# Designing a minibinder against a bacterial PilZ domain

The target is a bacterial protein containing a PilZ domain, a fold often associated with sensing cyclic di-GMP.

Target sequence: MSNDNRRFTRIRFGVQAELTVNGEVYHVDQIINLSIGGCLLSLNEEFKTGSQCQVKIMMDPTNSELNIVIEGEIVRCEQRTVAVKFTAIDPDSLFHLRRVVLYNAPDTKLVEDEIQRHPGLV

Its site centres on a helix bearing nonpolar P91, L94 and F95 among polar D92, H96, R98 and R99. Beside it lie a strand with T87 and A88, loop residues I89 and D90, and a second strand with E71 and E73.

The starting binder has 94 residues: RKRFRFFFRFRGDDDGDAGLVKEFKAYFKSRFFPRYFKYFPHSPKNRYFYEKFEKRLDRLEENGNVNQKELWRLFMMFLEQMEEAYIEYLEELQ

Modelled complex:
């Protein structure tokens, strides 16, 4: 409940993310929380709940082979925060996502709680 | 860009499909494993986990009603086992 996302959910300098909705690419200000099943993104945009999207996490801007690409659905969008539940991922991206989440694991509950309010596989 | 690929899909409880496991096995052997070979050192423990994973995939494929969640969980367990074995291998090299 009172997880301090300042300690474990912030992605450090050098990691960038993009959110693609309806073919338009948006640069994410910050990945607030990240789990295997979803993420919370800081972004000054509003999208309709249920919109299909793609999240791209660029772990190393000089090496696109390390990109994590995940398909998702927007489940909440309010006050500069976009909540995405993941709906499809390839095994390469999953390998990298799992390792990133393990390094930031303490705050995965926040993302899972948001996703549980919008049913999916998890 | 969207060439032959495999995706785990989490949209509801999609019914299993024997073709799903076959597609995953083909992707895993032809693309995933060769790309990440350096994280799976040649040791009896890693060979055991790999062989166990393959046998479980074979059993899932023989079952015509494979749930995608089941394939997902099996793959996640495999990744955890191989990562633990890789860390142990690195420690032995020191």
């Amino acid at each position: 409940m009172s997880n301090d996302n300042r300690r474990f959910t912030r992605i450090r300098f050098g990691v960038q993310a993009e959110l693609t909705v309806n073919g338009e690419v948006y640069h994410v200000d910050q990945i607030i929380n990240l789990s295997i099943g979803g993420c919370l993104l800081s972004l000054n945009e509003e999208f309709k709940t249920g919109s299909q999207c793609q999240v791209k996490i660029m772990m190393d801007p000089t090496n696109s082979e390390l990109n994590i690409v995940i398909e998702g659905e927007i489940v909440r969008c309010e006050q500069r925060t976009v909540a995405v539940k993941f709906t499809a991922i390839d095994p390469d991206s999953l390998f990298h996502l799992r390792r990133v989440v393990l390094y930031n694991a303490p705050d995965t509950k926040l993302v899972e709680d948001e996703i549980q309010r919008h049913p999916g596989l998890v | 860009r969207k060439r032959f690929r495999f995706f785990f899909r989490f949209r509801g409880d999609d019914d299993g499909d024997a073709g799903l496991v076959k597609e995953f096995k083909a992707y895993f052997k032809s693309r995933f494993f060769p790309r990440y070979f350096k994280y799976f050192p040649h040791s009896p423990k890693n060979r055991y986990f790999y062989e166990k994973f393959e046998k479980r995939l074979d059993r899932l494929e023989e079952n015509g009603n494979v749930n995608q969640k089941e394939l997902w969980r099996l793959f996640m367990m495999f990744l955890e086992q191989m990562e633990e074995a890789y860390i142990e291998y690195l420690e032995e090299l020191q």

Its N-terminal loop runs along target T87 to P91, while its first and third helices flank the target helix. Nothing here was measured in a lab: both the structures and the verdicts on mutations come from computer prediction. Mutations always refer to the binder, and each round starts from the best design so far.

## Around the target helix and its neighbouring strand

Round 1 makes R35I, at a loop arginine that only grazes target E65 and D92. The result is a large predicted loss, with no reliable placement of the binder. A positive charge near these acids may matter more than such light contact suggests.

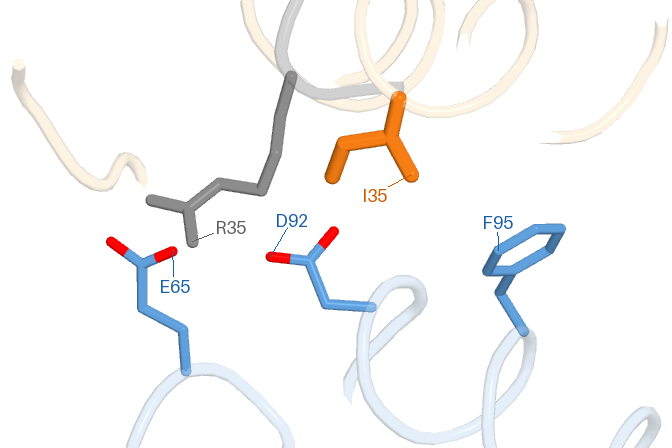
R35I near target E65, D92 and F95, with the old side chain gray, the new one orange and target residues blue. Here and below, any dashes link polar atoms that lie close in one sampled model; a bond that most other predictions lack is treated as absent in the text.

Round 2 combines Y36F+V66I+E80D. Loop residue Y36 lies against target D92, F95 and H96, hydrogen bonding to the histidine. V66 has no lasting target contact, and E80, in the third helix, brushes target R98. The variant comes out level and is not kept. F36 loses the tyrosine's contacts, but D80 forms a salt bridge with R98 and binder F10 and F24 gain packing, so the changes may cancel.

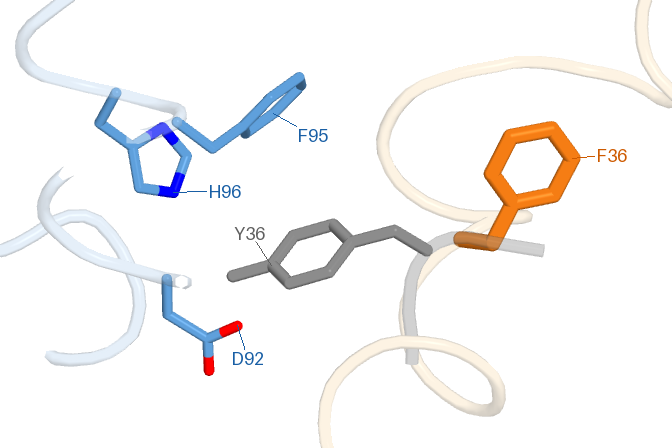
Y36F beside target D92, F95 and H96.

Round 3 tries L79F in the third helix, where leucine rests on target F95 and R98. It comes out behind, and the docking becomes uncertain. The bulkier, stiffer ring probably does not fit this space.

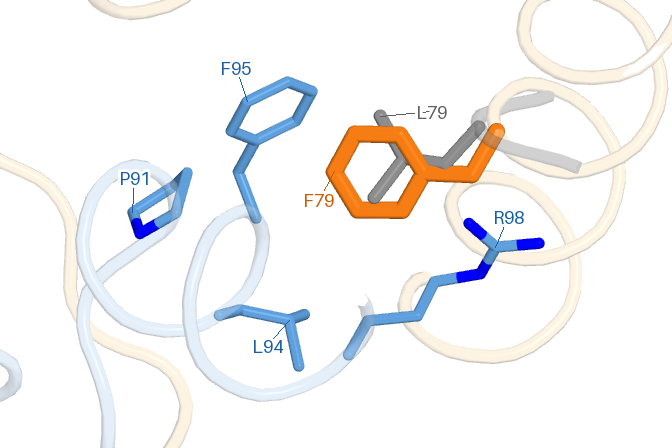
L79F overlaid on the earlier pose, with target P91, L94, F95 and R98.

Round 4 alters the N-terminal loop with F8L+F10L+D13N. F8 covers target P91 and L94 and makes a backbone hydrogen bond with I89. F10 makes one with target T87 and touches F86 and I89, while D13 skims target L121. The set is predicted to be damaging and leaves no dependable pose. Leucine can make the same backbone bonds, so lost ring surface is a plausible cause, though the mutations cannot be separated.

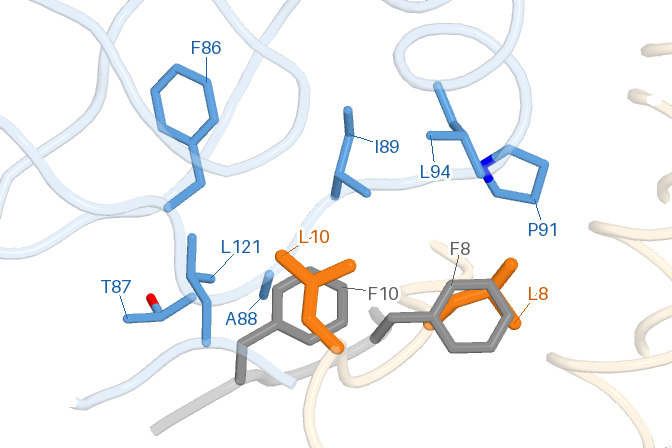
F8L and F10L along target F86 to I89, P91, L94 and L121.

In round 5, F32L replaces a first-helix ring that sits on target P91 and F95. It is predicted to be tolerated, with no advantage, and is not retained. L32 touches P91 and D92, binder F24 settles onto P91, and binder Y27 loses its hydrogen bond to D92. A smaller nonpolar side chain apparently suffices here.

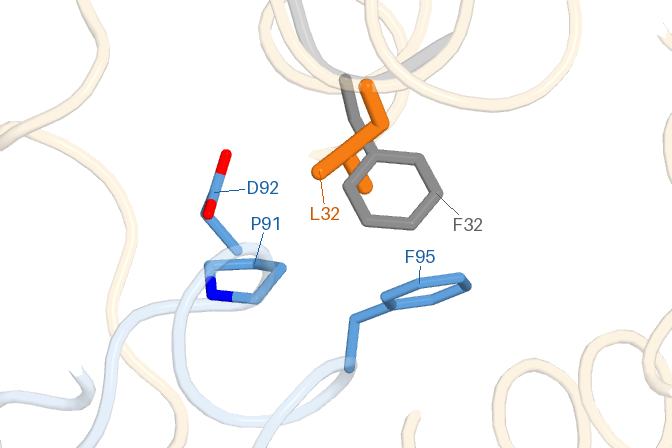
F32L with target P91, D92 and F95.

Round 6 brings F6I+Y36Q+E80W. F6, in the N-terminal loop, leans on target P91, Y36 meets target D92, F95 and H96, and E80 is just within reach of target R98. The variant falls far behind in the prediction, without a trustworthy pose. Removing rings or adding a bulky tryptophan could each contribute.

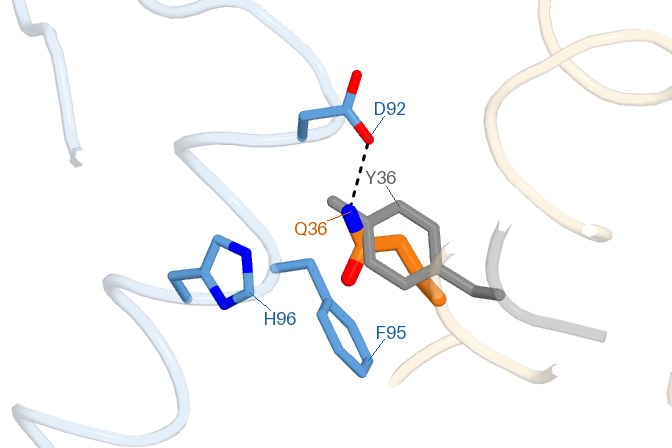
Y36Q with target D92, F95 and H96.

## The target's arginines and nonpolar patch

Round 7 tests E83L, at a third-helix glutamate that forms salt bridges with target R98 and R99. This gives a predicted loss. L83 packs against target F95 and both arginines, and binder L79 and M82 add contacts too. The extra nonpolar surface seemingly cannot replace the charge pairing.

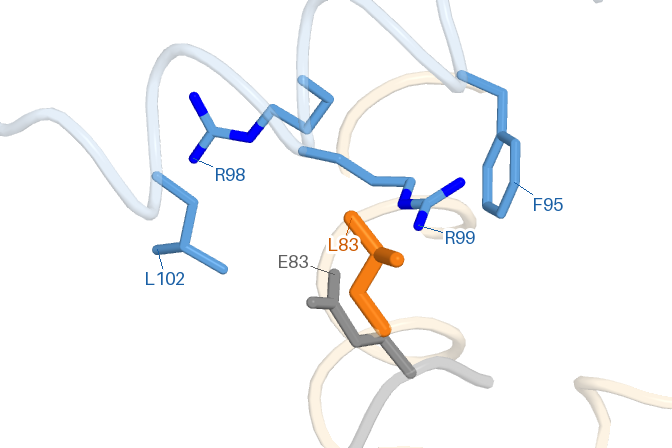
E83L among target F95, R98, R99 and L102.

Round 8 is Y27F+F75I+L79Q. First-helix Y27 touches target P91 and hydrogen bonds to D92. In the third helix, F75 covers target P91 and L94, and L79 meets target F95 and R98. The combination is predicted to be severely damaging, and no clear binding mode remains. Losing a hydroxyl, shrinking a ring and putting a polar amide on a greasy patch are all possible causes.

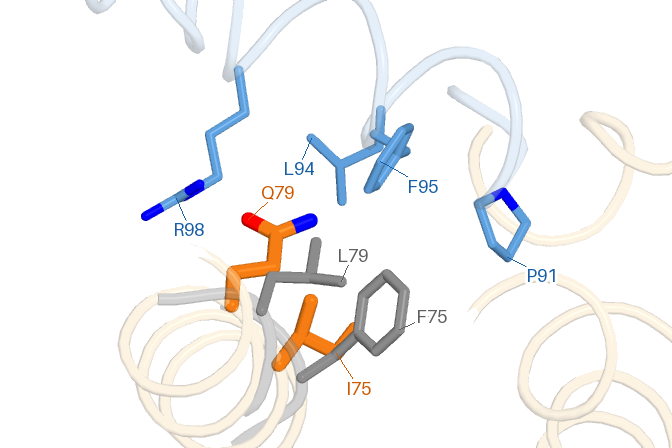
L79Q and F75I overlaid on the earlier pose, with target P91, L94, F95 and R98.

Round 9 makes G12I+M76H+E80Q. Loop residue G12 has no persistent contact, third-helix M76 lies on target L94 and R98, and E80 lightly touches R98. The design comes out behind, with an unresolved pose. Histidine may suit L94 less than flexible methionine does, but the lost glycine or charge could also matter.

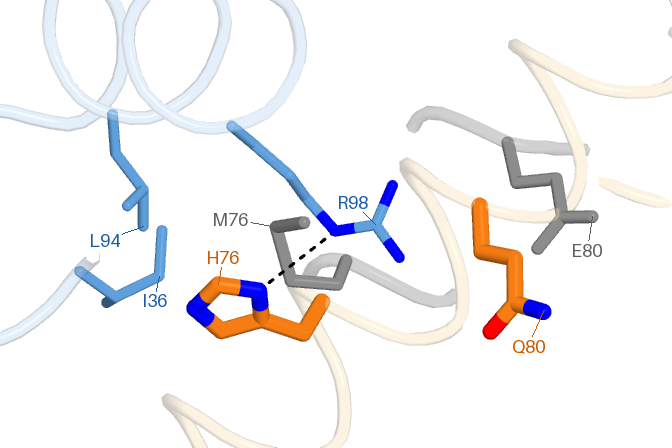
M76H and E80Q near target I36, L94 and R98.

## The binder's loops along the site

Round 10 combines F7P+F24M+K69A. F7 rests on target I89 and D90, first-helix F24 grazes target P91, and third-helix K69 touches target L121. A large predicted loss follows, and the binder cannot be placed with confidence. Proline might distort the backbone next to F8's hydrogen bond, although it is not tested alone.

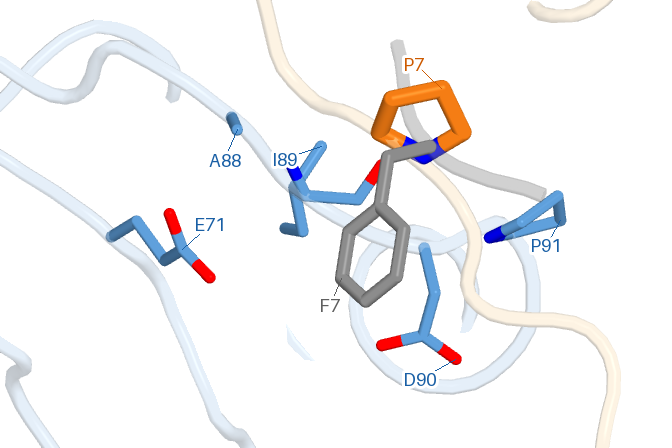
F7P overlaid on the earlier pose, with target E71 and A88 to P91.

Round 11 tries F7I+Y36F+E83D. F7 contacts target I89 and D90, Y36 contacts target D92, F95 and H96, and E83 pairs with target R98 and R99. The variant comes out ahead in the prediction and becomes the best design so far. I7 now packs against A88 and I89, D83 keeps the salt bridges, and F36 has no stable contact. Binder Y27 gains a hydrogen bond to the D92 backbone, while binder F10 leaves I89. Branched isoleucine may suit a strand-like backbone, but no single mutation can be credited.

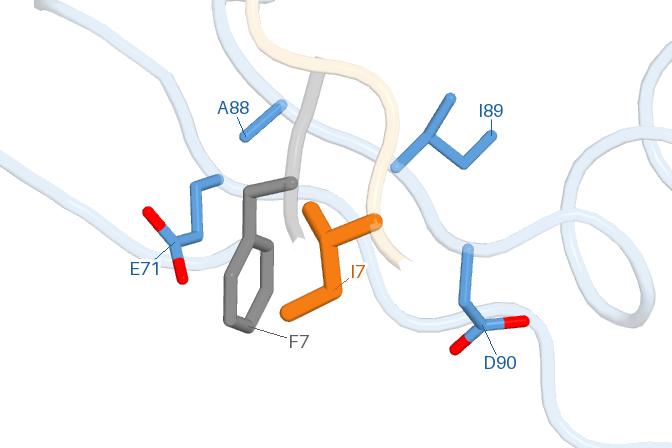
F7I beside target E71, A88, I89 and D90.

Round 12 introduces F6H at the ring lying on target P91. It is predicted to be highly damaging, leaving the pose in doubt. The smaller, more polar ring is probably a poorer partner for proline.

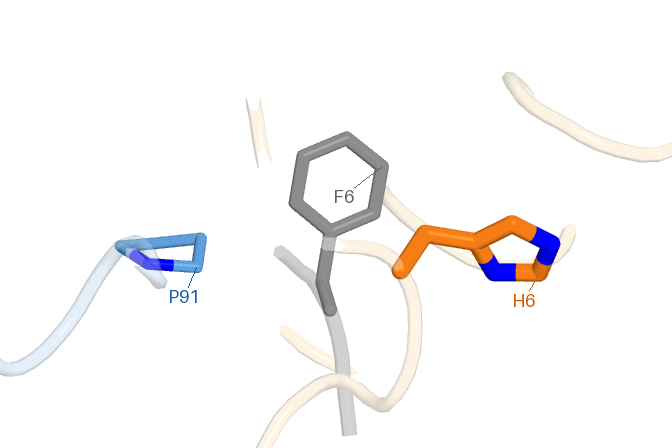
F6H next to target P91.

Round 13 makes F36K, at a phenylalanine with no steady hold on the target. This is a predicted gain and is carried forward. K36 forms a salt bridge with target D92, hydrogen bonds to H96 and lies along F95. Binder Y39 adds a backbone hydrogen bond to target R99, and binder W72 reaches target I89. Lysine likely suits this spot by pairing a nonpolar stem with a positive tip.

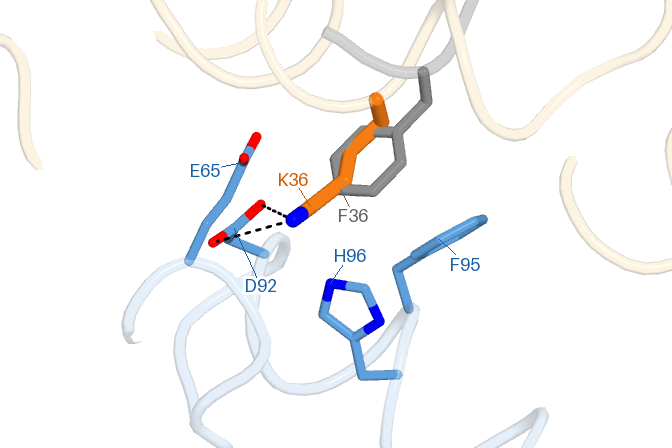
F36K with target E65, D92, F95 and H96.

Round 14 applies F6V to the side chain covering target P91. It lands far behind in the prediction. V6 still touches P91, but the loop's contacts shift: binder R9 leaves target A88, and binder R11 approaches the like-charged target K85. Taken with the histidine result, this suggests that position 6 needs a broad nonpolar ring.

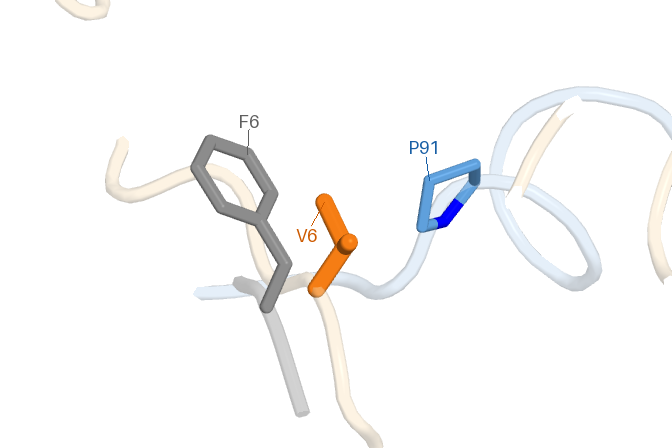
F6V against target P91.

Round 15 tests F37K, at a loop residue with no regular target contact. The mutation is predicted to be advantageous and joins the best design so far. K37 makes no regular contact either, so the contacts do not explain the gain.

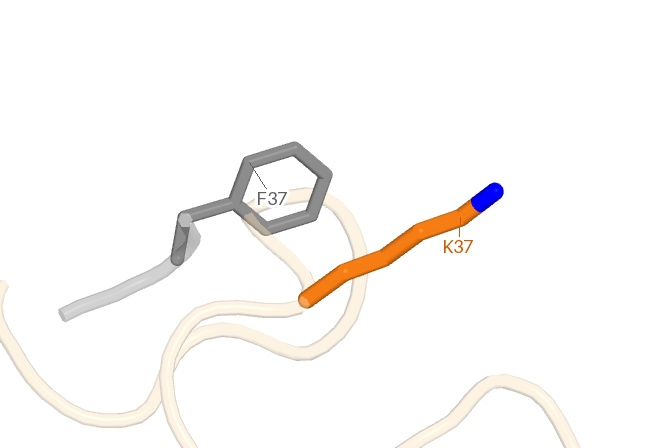
F37K, with no target residue close enough to draw.

In round 16, R9K changes a loop arginine that forms a salt bridge with target E71. The predicted loss is large. K9 only brushes target T87 and A88, and binder Y39 loses its bond to target R99. Charge alone appears insufficient, perhaps because the bridge needs arginine's longer reach and forked tip.

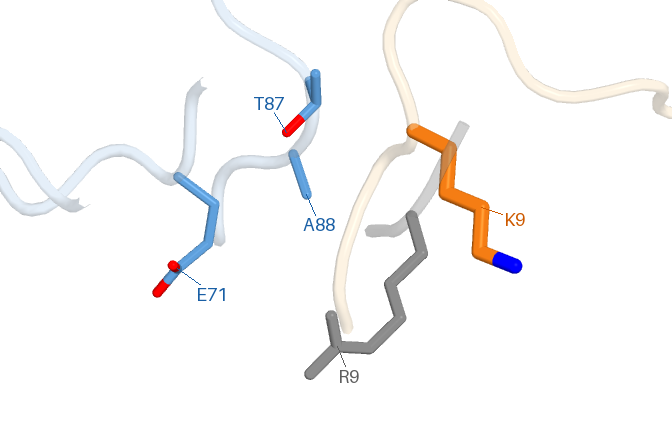
R9K near target E71, T87 and A88.

Round 17 is F8I+I87W+L90Q. F8 bonds to the backbone of target I89 and covers P91 and L94. In the binder's third helix, I87 skims target Y103 and L90 has no lasting contact. The design comes out far behind, with no convincing pose. Loss of the F8 ring is a reasonable suspect, as in round 4, but neither round isolates it.

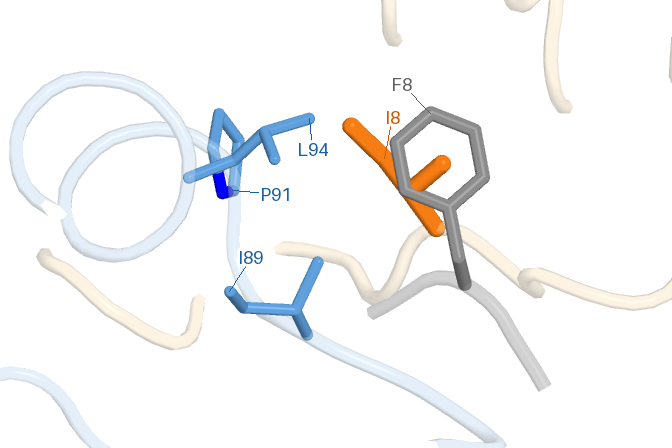
F8I with target I89, P91 and L94.

## What the target wants from a binder

The overall best design comes from round 15 and carries F7I+Y36K+F37K+E83D. It is far ahead of the start in the prediction, with a confidently modelled interface.

Final sequence: RKRFRFIFRFRGDDDGDAGLVKEFKAYFKSRFFPRKKKYFPHSPKNRYFYEKFEKRLDRLEENGNVNQKELWRLFMMFLEQMDEAYIEYLEELQ

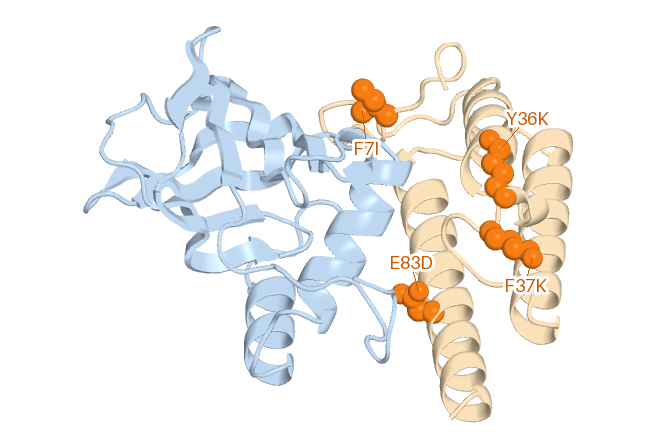
The final complex, with the target pale blue, the binder pale orange and side chains that differ from the start as orange spheres.

The predictions favor nonpolar cover over target P91, L94 and F95, supplied by binder F6, F8, F24, F32, W72, F75, M76 and L79. Single mutations support phenylalanine at 6 and leucine at 79, while 32 accepts either. Binder F8 and F10 pair their backbones with target I89 and T87, with I7 packing alongside.

Around this core, they favor complementary charges: arginine at binder 9 for target E71, and an acid at 83 for target R98 and R99. The final model also pairs binder R11 with target E73, and surrounds target D92 with binder Y27, R31 and Y39. Lysine is favored at 36 and 37, although in that model it is Y39 rather than K36 that lies against target D92, F95 and H96.

The changes to avoid, by these predictions, are a smaller or more polar residue at binder position 6, a bulky ring at 79, lysine at 9, and a nonpolar replacement for the charge at 35 or 83.